A helical minibinder for the autoproteolytic subunit of DNA polymerase V

The site on the autoproteolytic subunit of bacterial DNA polymerase V, an error-prone translesion polymerase, posed a mixed chemical problem. Aromatic and aliphatic side chains lay beside exposed backbone and charges of both signs, so a partner had to cover nonpolar surface while compensating polar groups for the water they lost. Variants of a 67-residue minibinder were compared at this site, each against the best design so far, called the reference. Every structure and binding effect described here was predicted by computation rather than measured.

Target sequence: MNVEAIYAPDLSTRYKLPIFLGRLPAGFPSPADDYLEGKLDLNRHLIKHPAATFFVRVTGDSMTGAGIHSGDLLIVDRSLEAIDGNVIVAALDGELTVKRLYKRDTALRLLPANPDYQPIEIQAQQSFEIWGVVTNVIHAL

Starting binder, the first reference: DPNDEIYLLLWAVAGVGEEELRNPRTEAGRLARAALRARRAGDEAAMRRWQRRYEALLERQMREEQQ

Folding the sequences together gives this model.
């Protein structure tokens, strides 16, 4: 899965949107008389480390088994240490890719989440750098 | 280094372009340049330390702008 675009978050504005914190019976007036208790700022909710967070738009279908589809927007946190099983953004020989990290003992692999694709074994001569850990997928319907 | 251009792109997206990296006029630019130099020297630990300092500076600036 390839990276098509990279964005930095705009944290200069704040949008708090109402969230419904409970289930209400139809016609029940008490919560309708009170203001909704919670408001949600998606940047604050989803972004834990703002200065270390990027958004990437992706293309391809190698990660569909992880719920990541072509055109999706990923939230990527560079401050997190990537561990085995994380979905990561990595630079490999001058190209950005999104894969699941396999890191056990001495083995280092990039795993697709699609049976039509093969694992990538990281060789000693390759340039490999982990950019960050994918924390969220934003998928438009 | 085939990943060097991608690393430069990362800084550009963060708001530190190649001109600022070459001739920094801001503390953020100087920290980013220090991280770039450490990466080019193969010193990953130093690169990460400079990156964390850059992140701390930005978070401080974000808090101050919200006052």
């Amino acid at each position: 899965m390839n990276v098509e675009a990279i964005y930095a978050p705009d944290l200069s504005t704040r949008y708090k949107l109402p969230i419904f914190l409970g289930r209400l019976p139809a016609g029940f007036p008490s919560p309708a008389d009170d203001y909704l208790e919670g408001k949600l700022d998606l940047n604050r909710h989803l972004i834990k480390h703002p200065a270390a967070t990027f958004f990437v738009r992706v293309t391809g279908d190698s990660m569909t088994g992880a719920g990541i589809h072509s055109g999706d927007l990923l939230i990527v946190d560079r401050s997190l240490e990537a561990i085995d099983g994380n979905v990561i953004v990595a630079a490999l020989d001058g190209e950005l890719t999104v894969k699941r990290l396999y890191k056990r003992d001495t083995a280092l692999r990039l795993l697709p989440a699609n049976p039509d694709y093969q694992p990538i074994e990281i060789q000693a001569q390759q340039s490999f750098e982990i950019w960050g850990v994918v924390t969220n997928v934003i998928h438009a319907l | 280094d085939p990943n060097d251009e991608i690393y430069l792109l990362l800084w550009a997206v963060a708001g530190v372009g190649e001109e600022e990296l070459r001739n920094p006029r801001t503390e953020a630019g100087r920290l980013a340049r220090a991280a770039l130099r450490a990466r080019r020297a193969g010193d990953e630990a130093a690169m990460r330390r400079w990156q964390r300092r850059y992140e701390a500076l930005l978070e401080r600036q974000m808090r101050e702008e919200q006052q």

The first step was p.Ile6Leu, for which tighter binding was computed. In the binder's first helix, Ile6 had rested against target Gly94, Glu95, Leu96 and Trp131, and leucine met the same residues. Moving the side-chain branch away from the backbone may have improved the fit or steadied the helix. The variant became the reference.

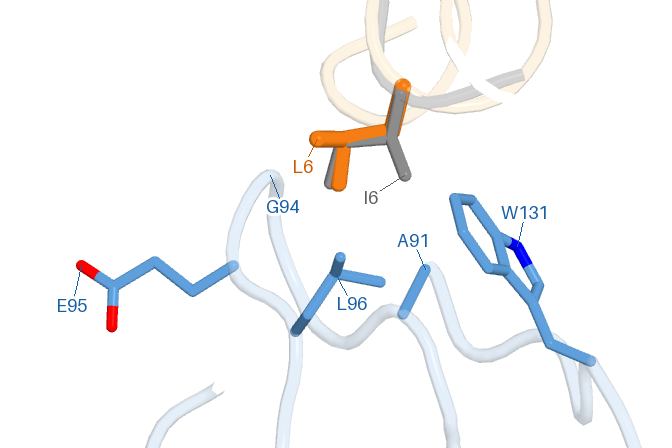
The p.Ile6Leu site with target Gly94, Glu95, Leu96 and Trp131, showing the old side chain in gray, the new one in orange and target residues in blue. Here and below, any dashes link polar atoms that lie close in one sampled model; the text follows the consensus of the predictions, so the two can differ.

Upon p.Asn3Glu, the complex was predicted to form far less readily. Binder Asn3, also in the first helix, had lain against target Ala91 and hydrogen-bonded to the backbone of Ala91, Gly94 and Ser127. The variant could not be placed reliably. Glutamate is longer and lacks the amide's ability to donate hydrogen bonds, and either difference could have mattered.

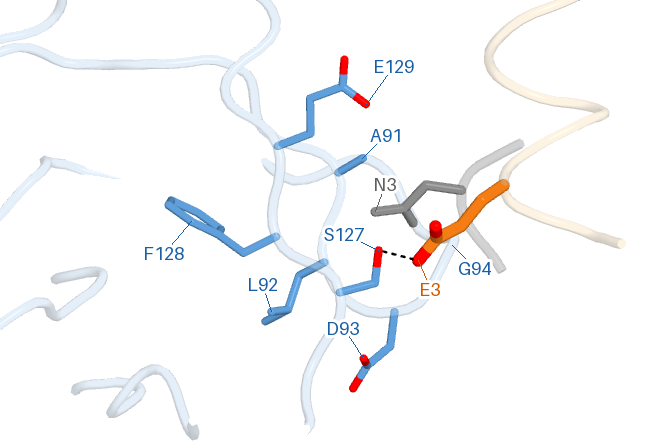
The p.Asn3Glu site with target Ala91, Gly94, Ser127 and Glu129.

Bearing p.Arg39His and p.Glu59Leu, the binder was expected to bind much less strongly. Arg39, in its third helix, had formed a salt bridge with target Glu129, while Glu59, in its fourth, had leaned on target Ala51. No dependable model of the complex emerged. The shorter, mostly neutral histidine would probably have lost the bridge, but neither mutation was tested alone.

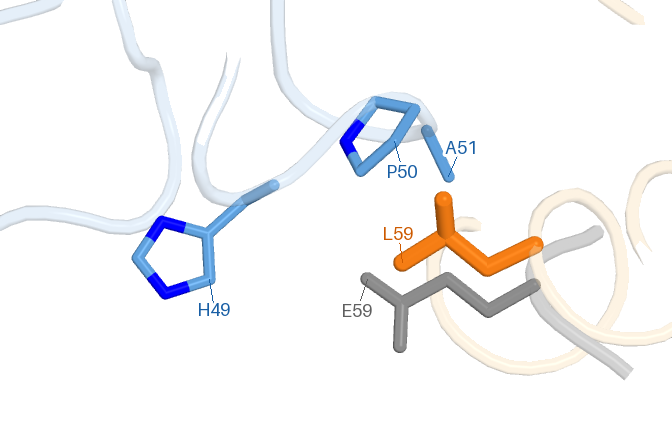
The p.Glu59Leu site with target His49, Pro50 and Ala51, the variant superimposed on the earlier design's pose.

Together, p.Leu9Lys and p.Gln51Glu improved predicted binding. In the binder's first helix, Leu9 had touched the target's Ile6, whereas lysine found no lasting partner. In the fourth helix, Gln51 had hydrogen-bonded to target Arg78, and glutamate turned this into a salt bridge. Binder Asn3 also gained packing and a hydrogen bond with target Glu129, although binder Arg48 now lay near the like-charged target Arg78. The new bridge was a plausible source of the gain, but the mutations were not separated. Both were carried forward.

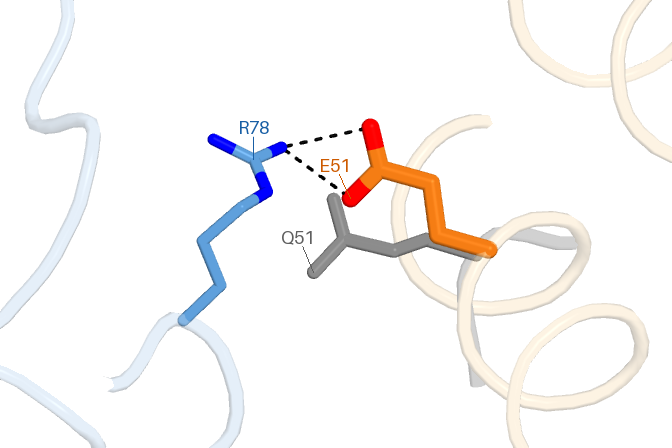
The p.Gln51Glu site with target Arg78.

When p.Ala14Tyr was put into the binder, modelled affinity fell steeply. Ala14, in the first helix, had made no persistent target contact in the reference, and the variant's placement was uncertain. The contacts gave no explanation, though the ring may have lacked room.

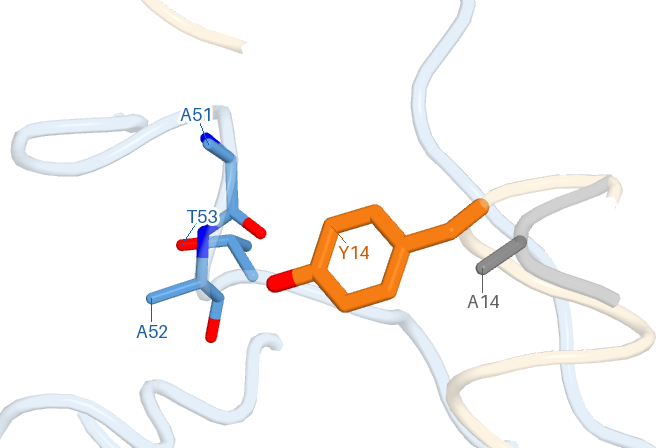
The p.Ala14Tyr site with target Ala51, Ala52 and Thr53, the variant superimposed on the earlier design's pose.

Much weaker binding was computed for p.Asp1Leu. Asp1, in the binder's opening loop, had sat near the like charge of target Glu129. Leucine removed that apparent repulsion but made no stable contact. Meanwhile binder Pro2 left target Asp93, and binder Asn3 lost its packing against target Ala91 and its bond to the Ser127 backbone. Aspartate may have capped the first helix and so positioned its neighbors.

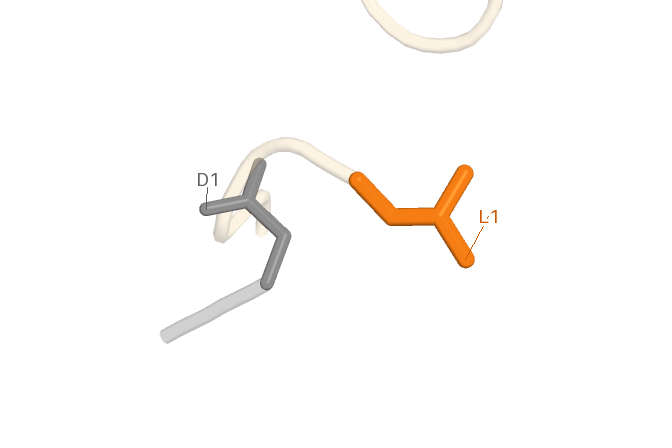
The p.Asp1Leu site, with the old binder superimposed on the new pose and no target residue near enough to draw.

Upon p.Asn3Tyr with p.Glu55Phe, the complex was expected to form much less readily. Binder Tyr3 bonded to the target backbone from Ala91 through Gly94 and at Ser127, but no longer engaged Glu129. In the fourth helix, Phe55 kept glutamate's contacts with target Ala51 and Ala52 and added Arg78 and Ser79. However, binder Pro2 lost target Asp93 and Ser127, and binder Glu44 approached the like-charged target Glu129. The broader contacts may have come at the cost of proper seating, though neither mutation could be singled out.

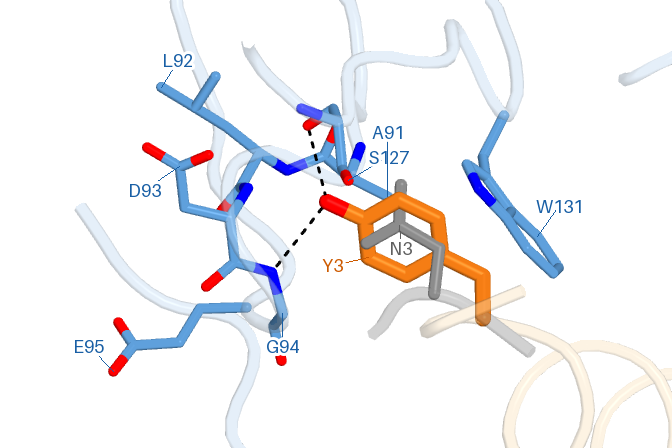
The p.Asn3Tyr site with target Ala91 through Glu95, Ser127 and Trp131.

Carrying p.Asn3Ile, the binder was predicted to hold the target far less strongly. It adopted no trustworthy pose. A hydrocarbon side chain cannot reproduce asparagine's hydrogen bonds to target Gly94, Ser127 and Glu129, which probably left those groups unsatisfied.

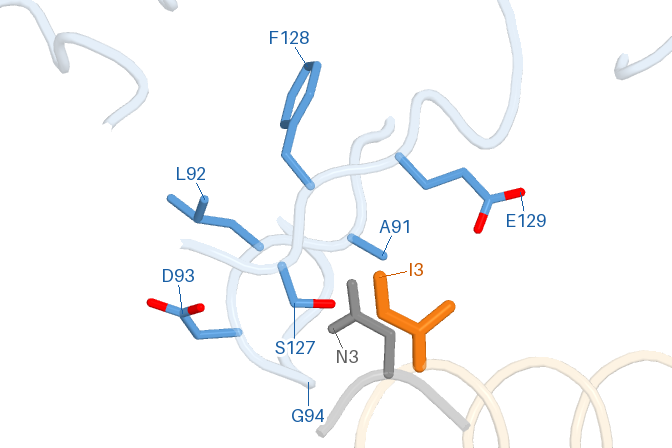
The p.Asn3Ile site with target Ala91, Gly94, Ser127 and Glu129.

The pair p.Pro2Ala and p.Asn3Glu greatly weakened computed binding. Proline in the binder's opening loop had rested on target Asp93 and Ser127, whereas alanine only grazed Gly94. Binder Glu3 hydrogen-bonded to target Gly94 and Ser127 but gave up Ala91 and Glu129, and binder Leu6 lost target Glu95. Glutamate had already been costly alone, so this step did not establish the value of the proline.

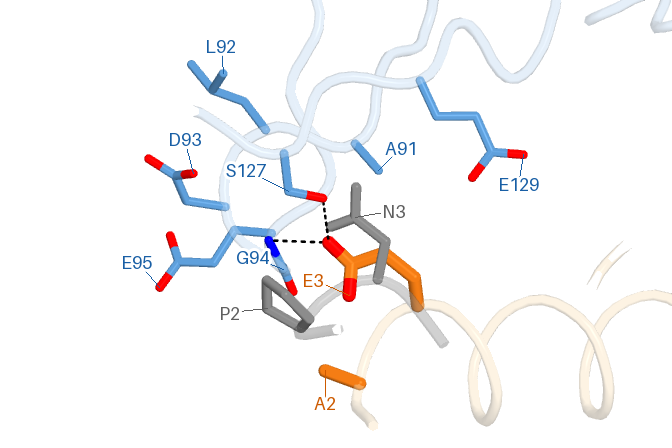
The p.Pro2Ala and p.Asn3Glu sites with target Asp93, Gly94, Ser127 and Glu129.

When p.Glu44Tyr was introduced, predicted affinity roughly held. Glu44, in the binder's fourth helix, had no regular target partner, while tyrosine lay against target Glu129. The added contact seemed to be worth little, and the reference was retained.

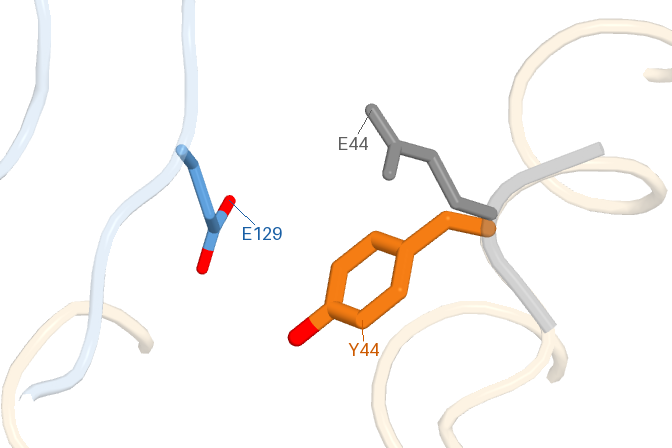
The p.Glu44Tyr site with target Glu129.

For p.Tyr7Arg, the computed result was far weaker binding. The binder's Tyr7, in the first helix, had only brushed target Arg78 and Trp131, yet the variant could not be positioned with confidence. Such light contacts hardly explained the loss, although a new positive charge near target Arg78 may have been repelled.

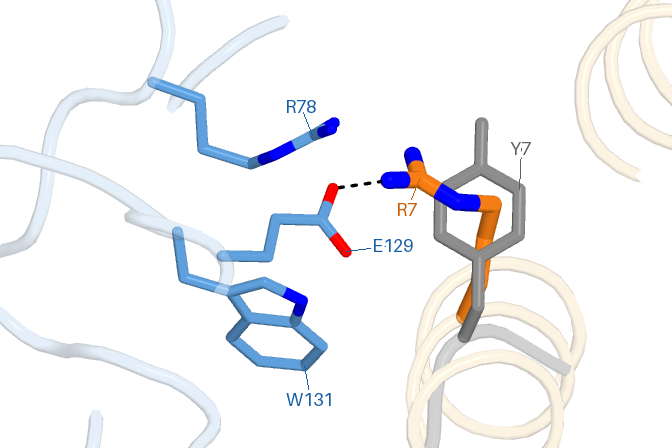
The p.Tyr7Arg site with target Arg78, Glu129 and Trp131.

Upon p.Asn3Gln, the modelled complex formed far less readily. Glutamine kept the amide but carried it one methylene farther out. It bonded to the backbone of target Ala91 and Gly94, and the hydrogen bonds to Ser127 and Glu129 disappeared. Binder Pro2 shifted from target Asp93 and Ser127 to Gly94, and new contacts of binder Val13 and Ala14 with target Phe54 did not compensate. Taken with the other replacements, this suggested that position 3 needed both the chemistry and the length of asparagine.

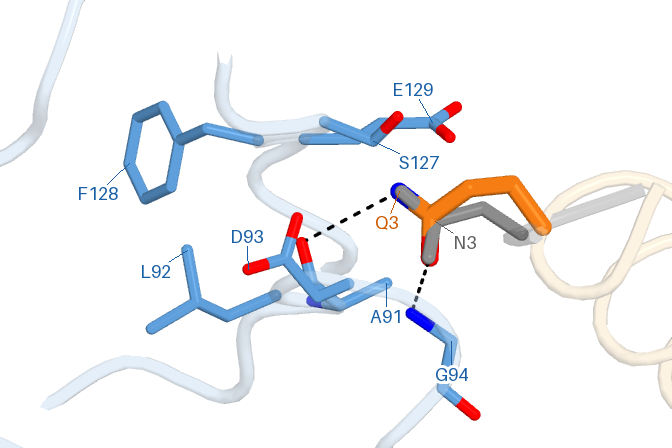
The p.Asn3Gln site with target Ala91, Gly94, Ser127 and Glu129.

Bearing p.Arg48Lys, the binder bound with about the same predicted strength. Arg48, in its fourth helix, had been close to the positive target Arg78, while lysine lightly touched target Glu81. Exchanging one flexible cation for another appeared to matter little, and arginine stayed.

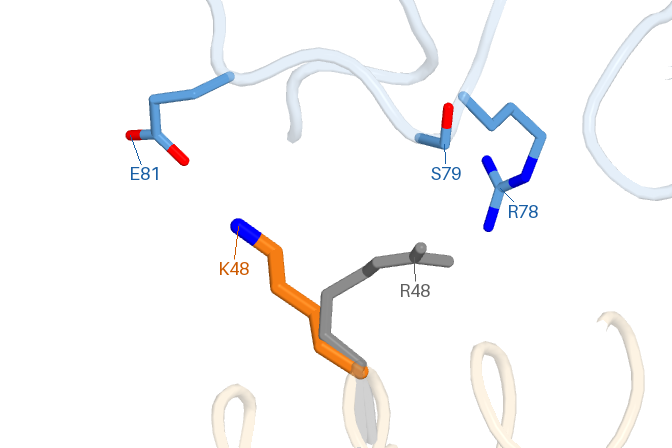
The p.Arg48Lys site with target Arg78, Ser79 and Glu81.

The mutation p.Leu58Arg improved modelled binding. Leu58, in the binder's fourth helix, had packed against target Ala51. Arginine scarcely reached that residue, but neighboring binder Glu59 gained contact with target Pro50. A small adjustment of the helix, or a polar side chain better suited to the interface rim, may have helped, though the contacts did not settle the cause. This variant became the reference.

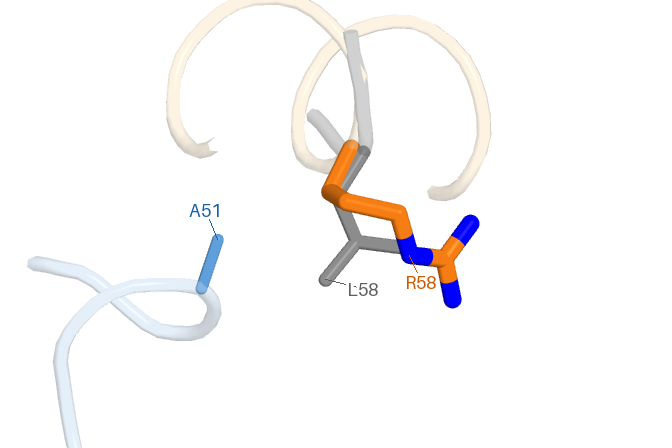
The p.Leu58Arg site with target Ala51.

When p.Ala14Tyr was put into this new reference, predicted affinity again fell sharply. As before, the alanine had no sustained target contact and the tyrosine variant found no reliable placement. The repetition was consistent with a shortage of space at this point on the first helix.

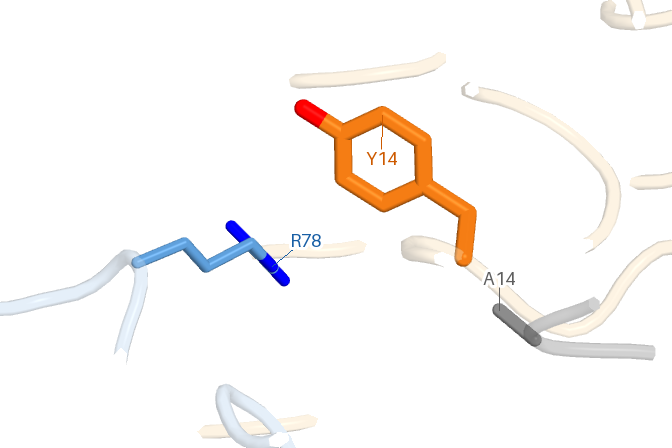
The p.Ala14Tyr site with target Arg78, the variant superimposed on the earlier design's pose.

Weaker binding was computed for p.Tyr54Val. Tyr54, in the binder's fourth helix, had just skimmed target Ala51, and valine kept no consistent contact. Binder Glu59 lost target Pro50 and Ala51, while binder Met62 gained the latter. The tyrosine may have helped to seat this helix, and it was retained.

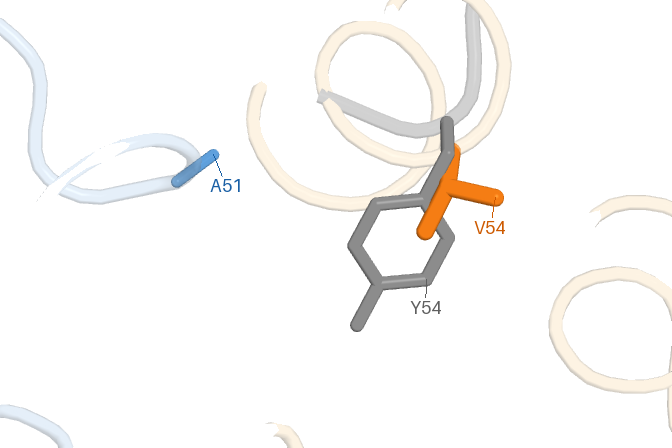
The p.Tyr54Val site with target Ala51.

The best design of the series combined p.Ile6Leu, p.Leu9Lys, p.Gln51Glu and p.Leu58Arg. It was predicted to bind far better than the starting binder, and its interface was modelled with confidence.

Final binder: DPNDELYLKLWAVAGVGEEELRNPRTEAGRLARAALRARRAGDEAAMRRWERRYEALRERQMREEQQ

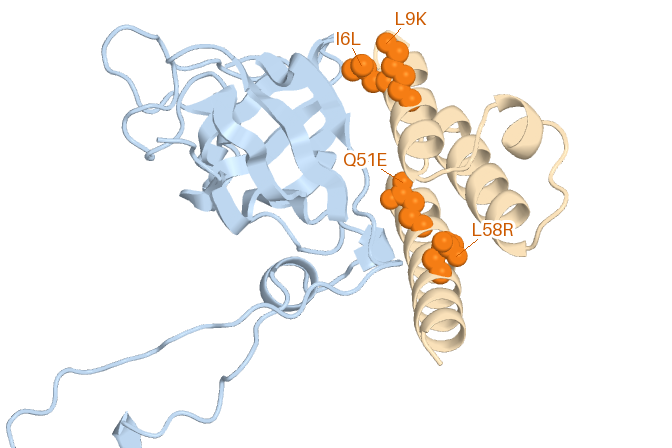
The whole final complex, with the target in pale blue, the binder in pale orange and side chains that differ from the start as orange spheres.

The predictions favored a binder with an aliphatic face on its first helix: Leu6 against target Leu96 and Trp131, Leu10 against target Phe54, Arg78 and Trp131, and Val13 against target Ile6 through Ala8, although only position 6 of these was varied. Beside that face they favored the short amide of Asn3, bonded to target Glu129 and the backbone of Gly94 and Ser127, with binder Asp1 and Pro2 left in place. The best design also set complementary charges on the target, Arg39 against its Glu129 and Glu51 against its Arg78, though these binder positions were changed only in paired mutations. Along the fourth helix, Glu55 and Glu59 covered target Pro50 through Ala52, with tyrosine preferred to valine at binder position 54 and arginine to leucine at 58. The predictions disfavored a longer, charged or nonpolar replacement for binder Asn3, leucine at position 1, arginine at 7 and a bulky tyrosine at 14, even where the original residue had seemed to offer the target little.